Student: The target is L-2,4-diaminobutyric acid acetyltransferase from Brevibacillus: MKTSEKIRSGQISLRSPTEDDGASMWRLARDSGVLEMNSAYAYLMFARFFQDTCVVAEIEEEIVGFVTGFYRPDQEDTLFIWQIGVHDAYRGMGIAKSMIQELLRRGESQSIRYLEATVSPANEASSALFKGVGKTYRTHCRIEECFPAHLFPGGAHEAEWTYRIGPIPAHD

The starting design is a 79-residue minibinder: NSEGERERIRRESIRLLEEIISDLRRYREASRDPAEREEIAAFIRMFQFLLRMAEVAGMVFFTPEKLREIRAAIKERFG

Predicted complex (target, then binder):
Amino acid sequence: MKTSEKIRSGQISLRSPTEDDGASMWRLARDSGVLEMNSAYAYLMFARFFQDTCVVAEIEEEIVGFVTGFYRPDQEDTLFIWQIGVHDAYRGMGIAKSMIQELLRRGESQSIRYLEATVSPANEASSALFKGVGKTYRTHCRIEECFPAHLFPGGAHEAEWTYRIGPIPAHD
Amino acid sequence: NSEGERERIRRESIRLLEEIISDLRRYREASRDPAEREEIAAFIRMFQFLLRMAEVAGMVFFTPEKLREIRAAIKERFG
């Protein structure tokens, strides 16, 4: 009882990762059991080269969530989300959405007006998350197929769909 | 003209991604450490995905400048 209440009442801190966070991000992705595993060095690269478009969520010095993403160089107004991971014990607390909102807040100064991600149809949690962001900003969530299933050899891979949310209202 | 600039960025990124994949294959072939070989294989899969996104969906995530920086870091790590 006390431990559960203490954890749930702890303050969540959102910040940019540093290279020191790379290992923690990798472990969170590994321990989730649902994220495609990148090289451990890839998370260090994200922390080193893409700090502005990545977020870590921290409770009591433990990384409990992360987002990796990029500003698209070929679509200047677009933030693309690569991976989102949230520790199982902290799911349902709005952490993923809070991390995305933090990135969108940063993106205002970079003229970001759209959020994008690829989601396979079976990933209902991610689909609900991005649709929920569209509702929060009272904007459109457009869904288009970007990798038809027939492009994957062996026939076992589902299509990938692009979720594009926007325009995100700018604050003056 | 911004359409032409986006296409130039996409083509340059494809070229750099192909070069990075080629580099990584050489580094993997030269490595005798099984753990390092697996790490390089994971990088190859990541860059192959990025290449397919650029070729099929027209989606580019890294500027050519950033790809050059990443290529240099990979060479320093594995080269």

How does it sit on the target?

Tutor: It has three helices, but no reliable placement against the target. All structures and outcomes here are computed rather than measured, so real binding may differ.

Student: The first candidate is A42L+F62D, in the binder's second helix and the loop after it, with no known contacts to lose. Does it reduce predicted affinity?

Tutor: Yes, it reduces it. This candidate has no settled placement either, so contacts cannot explain the drop.

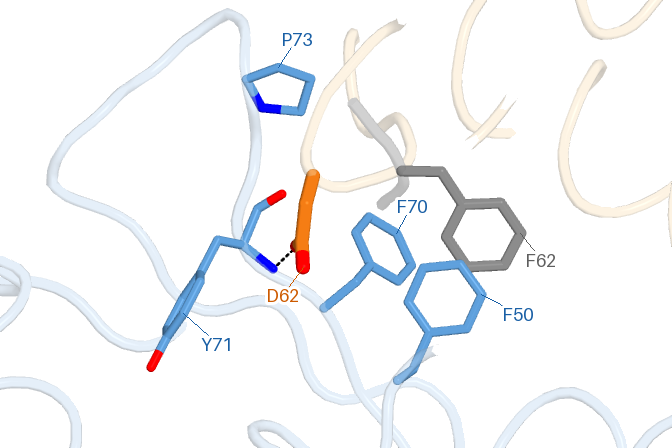
Binder F62D near target F50, F70, Y71 and P73, with the old binder laid onto the new pose, the old side chain gray, the new one orange and target residues blue. Dashes in these pictures mark polar contacts in a single prediction; the text follows the consensus of the predictions, so the two can differ.

Student: Tell me if L50Y+T63K, in the same helix and loop of the unplaced starting design, compromises binding.

Tutor: Yes, predicted binding is compromised. The pose stays uncertain, and neither substitution can be blamed separately.

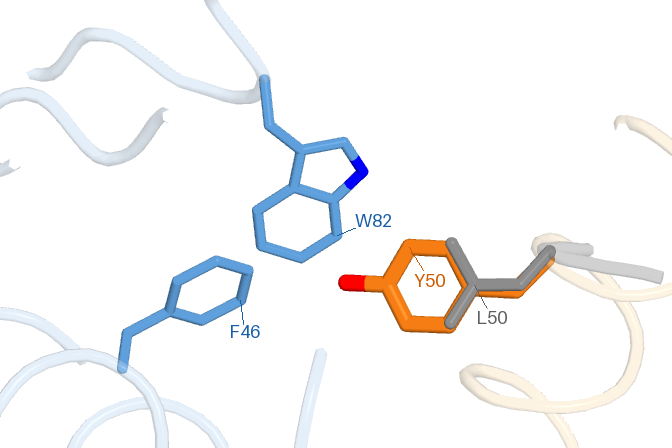
Binder L50Y with target F46 and W82.

Student: How does F43Y+E69F, in the binder's second and third helices, bind compared with the start?

Tutor: It is predicted to bind more weakly. Again there are no dependable contacts to interpret, and the start remains the best design so far.

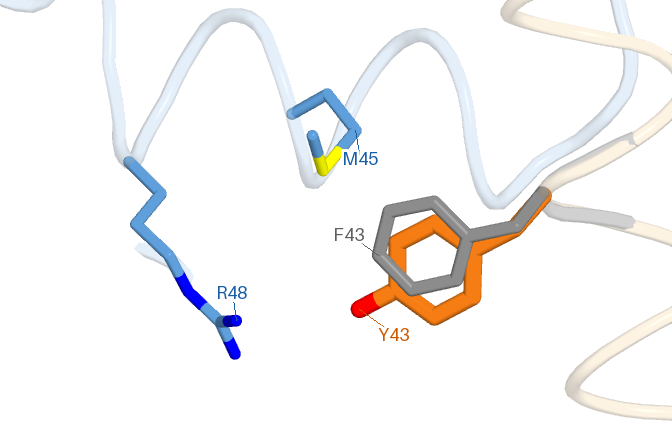
Binder F43Y near target M45 and R48, with the old binder laid onto the new pose.

Student: Is binding impaired by N1M, at the binder's N-terminus, where the asparagine has no established partner?

Tutor: Not at all; the prediction is that it's enhanced, and N1M is carried forward. The binder now takes a defined pose, with M1 resting against target E76 and hydrogen bonding to it through the backbone. That bond needs no particular side chain, so methionine's longer, greasier one may be what helps.

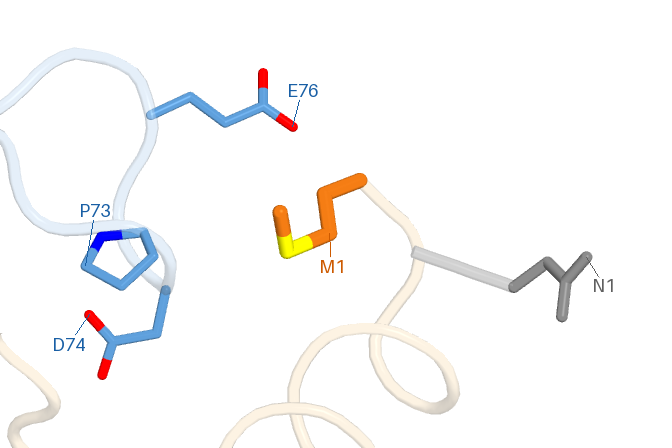
Binder N1M near target P73, D74 and E76, with the old binder laid onto the new pose.

Student: R6, in the binder's first helix, lies against target D74 and hydrogen bonds to its backbone. Where does R6N land relative to the best design so far?

Tutor: Below it in the predictions, and the pose becomes uncertain. Asparagine is probably too short to make that bond, and it offers the aspartate no positive charge.

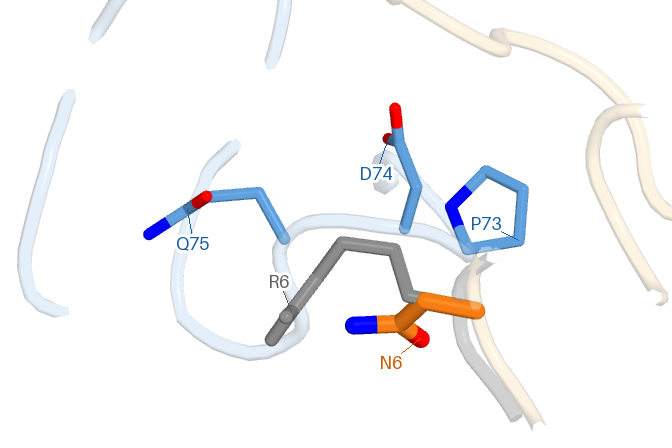
Binder R6N with target P73, D74 and Q75.

Student: R6E+I9L changes that arginine along with binder I9, which only grazes target P73. Is this candidate expected to bind less well than the best design so far?

Tutor: Yes, weaker binding is predicted, with no clear placement. Glutamate could be repelled by target D74, which fits a preference for arginine, though I9L is not isolated here.

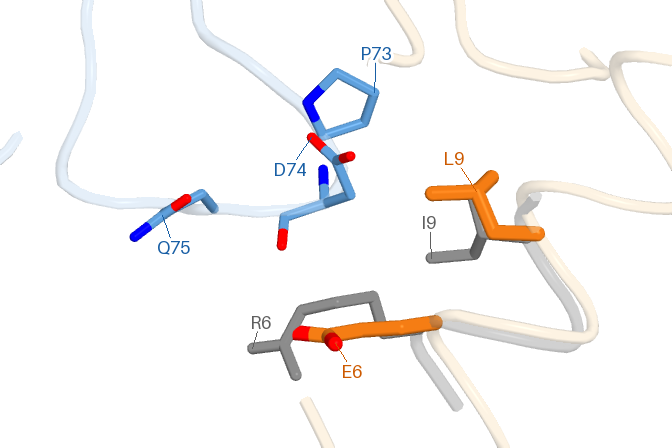
Binder R6E+I9L with target P73, D74 and Q75.

Student: Binder F43 now nestles against target S39, Y41, A42 and M45. Does F43Y alone reduce predicted affinity?

Tutor: Yes, predicted affinity falls sharply, and the defined pose is lost. The only addition is a hydroxyl, so this largely nonpolar patch may lack room or a hydrogen bond partner for it.

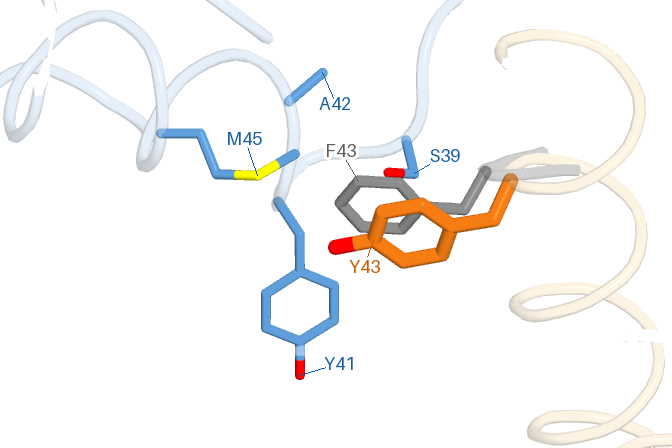
Binder F43Y with target S39, Y41, A42 and M45.

Student: Tell me if M1H, replacing the binder methionine that meets target E76, compromises binding.

Tutor: Yes, modelled binding is compromised, and the placement is no longer trustworthy. Histidine and asparagine both trail methionine, suggesting that a flexible, nonpolar side chain suits this spot.

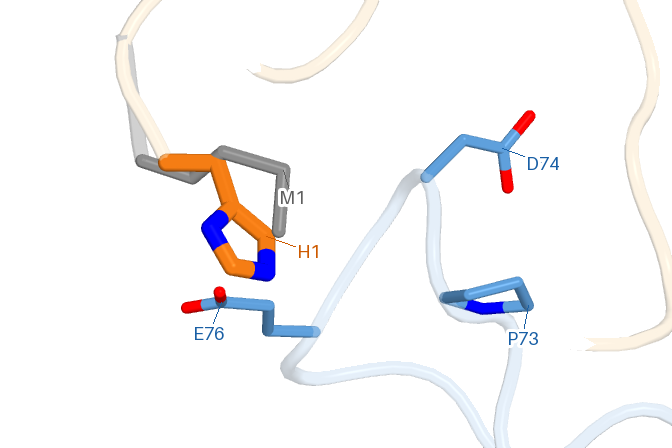
Binder M1H with target P73, D74 and E76.

Student: A73, in the binder's third helix, sits against target F49. Describe how A73E binds compared with the best design so far.

Tutor: It is expected to bind more weakly, and finds no settled pose. A larger, charged side chain probably fits poorly where the helix lies close to an aromatic ring.

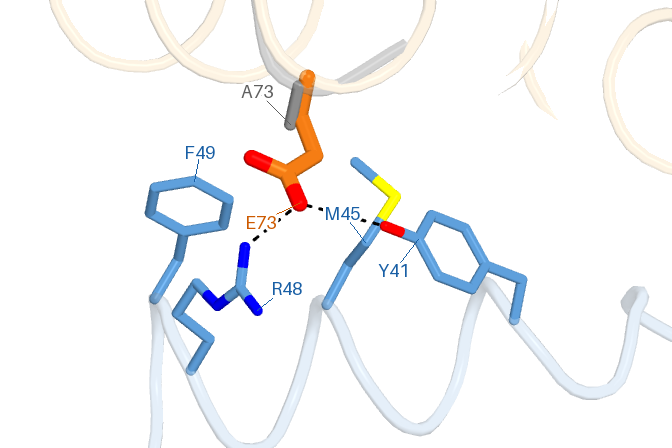
Binder A73E with target Y41, M45, R48 and F49.

Student: Binder I9 brushes target P73, while F61 in the binder's loop touches target F70, F80 and W82. Is binding impaired by I9L+F61N?

Tutor: No, predicted binding is roughly preserved, though the pair is not kept. L9 meets target P73 more fully, while N61 retains only target F70. Either a gain offsets a loss, or neither change matters much.

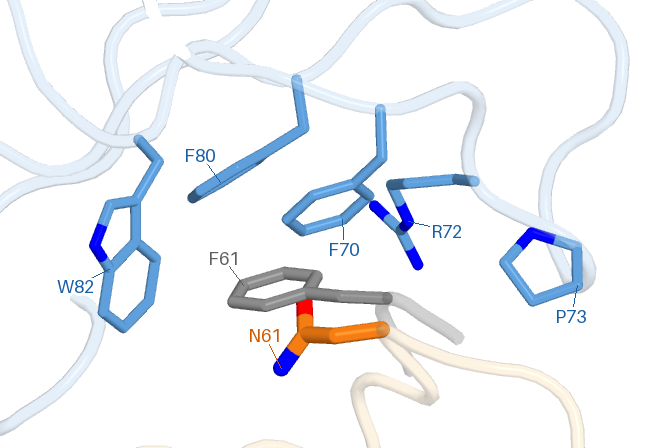
Binder F61N with target F70, R72, P73, F80 and W82.

Student: Where does F61K land, taking the same ring away from those target aromatics?

Tutor: Far below the best design so far in predicted binding, with no reliable pose. Since neutral asparagine is tolerated alongside I9L, the likely trouble is a positive charge in a hydrophobic patch near target R72.

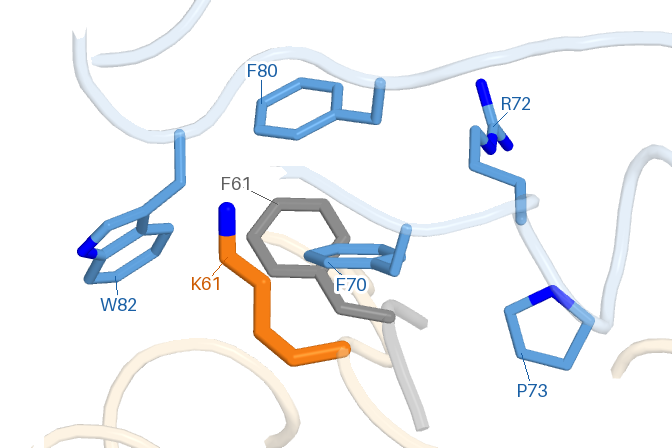
Binder F61K with target F70, R72, P73, F80 and W82.

Student: R77, in the binder's third helix, leans on target Y41. Would R77K be expected to bind less well?

Tutor: No, comparable binding is expected, and arginine stays. Lysine makes no consistent contact with the target, so this interaction seems to contribute little.

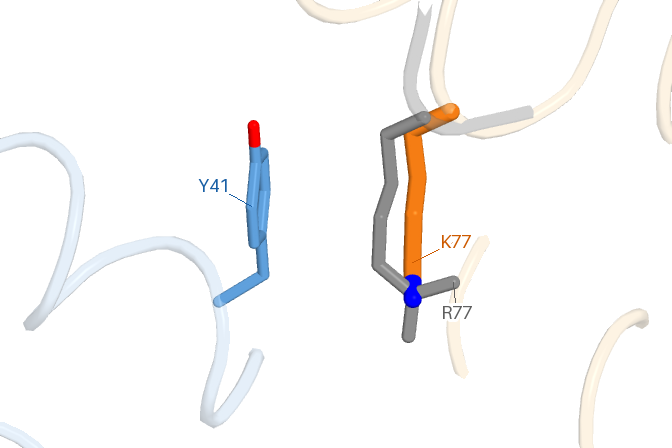
Binder R77K with target Y41.

Student: L50, in the binder's second helix, contacts target W82. Does L50F reduce predicted affinity?

Tutor: No, it raises predicted affinity greatly, and joins N1M in the best design so far. The new ring reaches both F70 and W82 of the target, plausibly filling this aromatic patch better than leucine. Elsewhere, binder E39 gains contact with target S39, and binder F61 loses target W82.

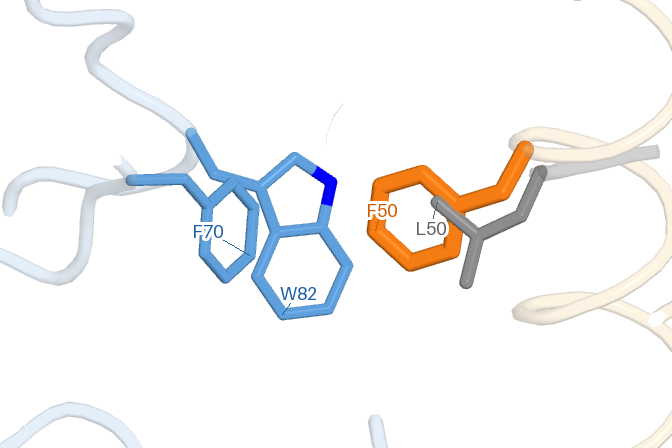
Binder L50F with target F70 and W82.

Student: In the binder's loop, F61 still touches target F70 and F80, and T63 touches target P73. Tell me if F61L+T63A compromises binding.

Tutor: It doesn't; it strengthens predicted binding, and both are kept. Each position keeps its partners, while binder M53 gains target F80 and binder F50 loses target F70. Smaller side chains may let the loop settle more comfortably, but the credit belongs to the pair.

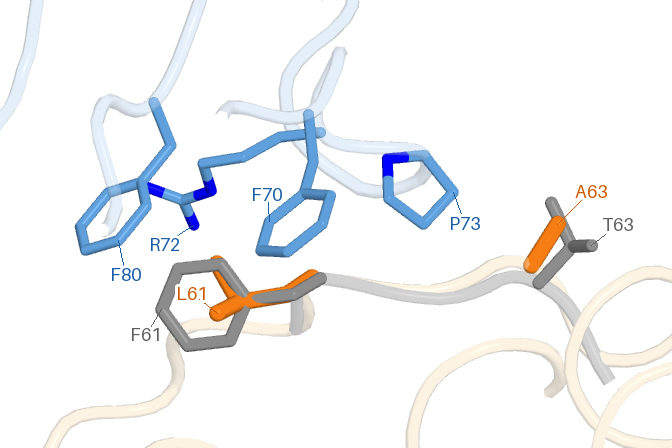
Binder F61L+T63A with target F70, R72, P73 and F80.

Student: Binder F43 lies on target S39, Y41, A42 and M45, and binder F62 on target F50 and F70. How does F43L+F62I compare with the best design so far?

Tutor: It is predicted to bind more tightly, so both carry forward. I62 keeps the same partners, and L43 gives up only target M45, which binder M46 picks up. Binder E39 adds a hydrogen bond to the backbone of target Y41, and binder M1 reaches target D74. Trimmer hydrophobic side chains may allow a closer fit, although their separate effects are unknown.

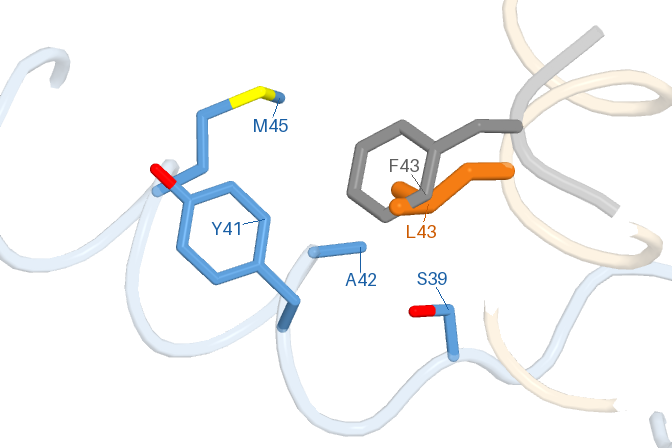
Binder F43L with target S39, Y41, A42 and M45.

Student: In the binder's second helix, F47 just skims target M45, and F50 now contacts target F70 and W82 again. Is binding impaired by F47G+F50H?

Tutor: Yes, severely, according to the prediction, and no dependable pose remains. Glycine may destabilize the helix, and histidine is smaller and more polar than the ring it replaces. Either or both could be responsible.

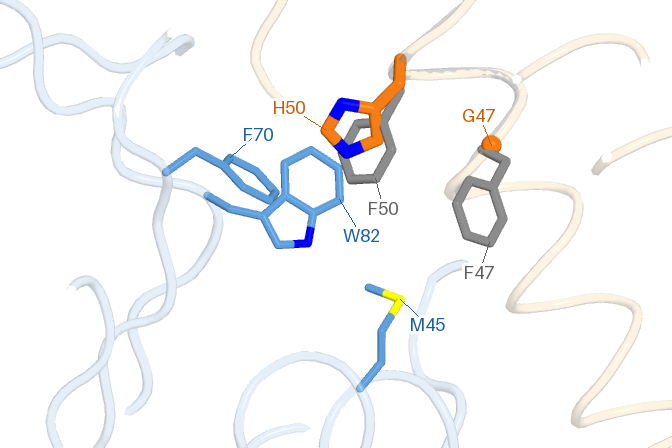
Binder F47G+F50H near target M45, F70 and W82, with the variant laid onto the earlier design's pose.

Student: Which design is best overall?

Tutor: The one carrying N1M+F43L+L50F+F61L+F62I+T63A: MSEGERERIRRESIRLLEEIISDLRRYREASRDPAEREEIAALIRMFQFFLRMAEVAGMVLIAPEKLREIRAAIKERFG

It is predicted to bind far better than the start, with a confidently modelled interface.

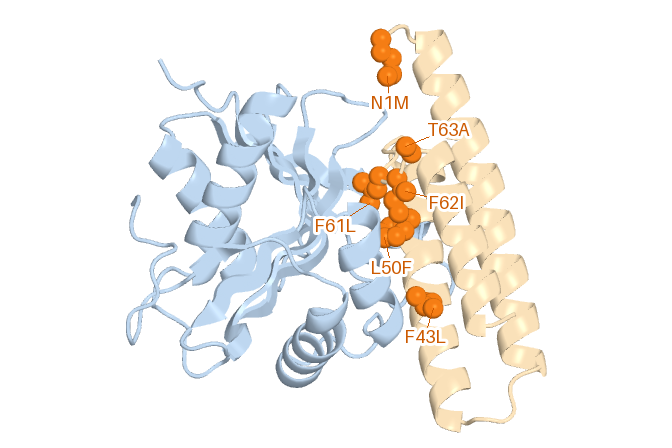
The whole final complex, with the target pale blue, the binder pale orange and side chains that differ from the start as orange spheres.

Student: So what does this target want from a binder?

Tutor: The predictions favor hydrophobic coverage of the target's F70, F80 and W82. Phenylalanine at binder position 50 gives the clearest gain, with binder M46, F49 and M53 helping to cover that region. In the binder's loop, L61 with A63 is favored, as is I62 together with L43, which faces target S39, Y41 and A42.

The binder's third helix covers target F49 and F50, and small A73 does better there than glutamate. Near the target's acidic D74 and E76, the predictions favor methionine at binder position 1 and arginine at 6. Binder R6, E39 and R45 all hydrogen bond to the target's backbone, while position 77 accepts lysine about as well as arginine.

Above all, the predictions argue against tyrosine at binder position 43, lysine at 61, and glycine at 47 combined with histidine at 50. They favor keeping R6, and keeping added charges and hydroxyls out of the close hydrophobic contacts.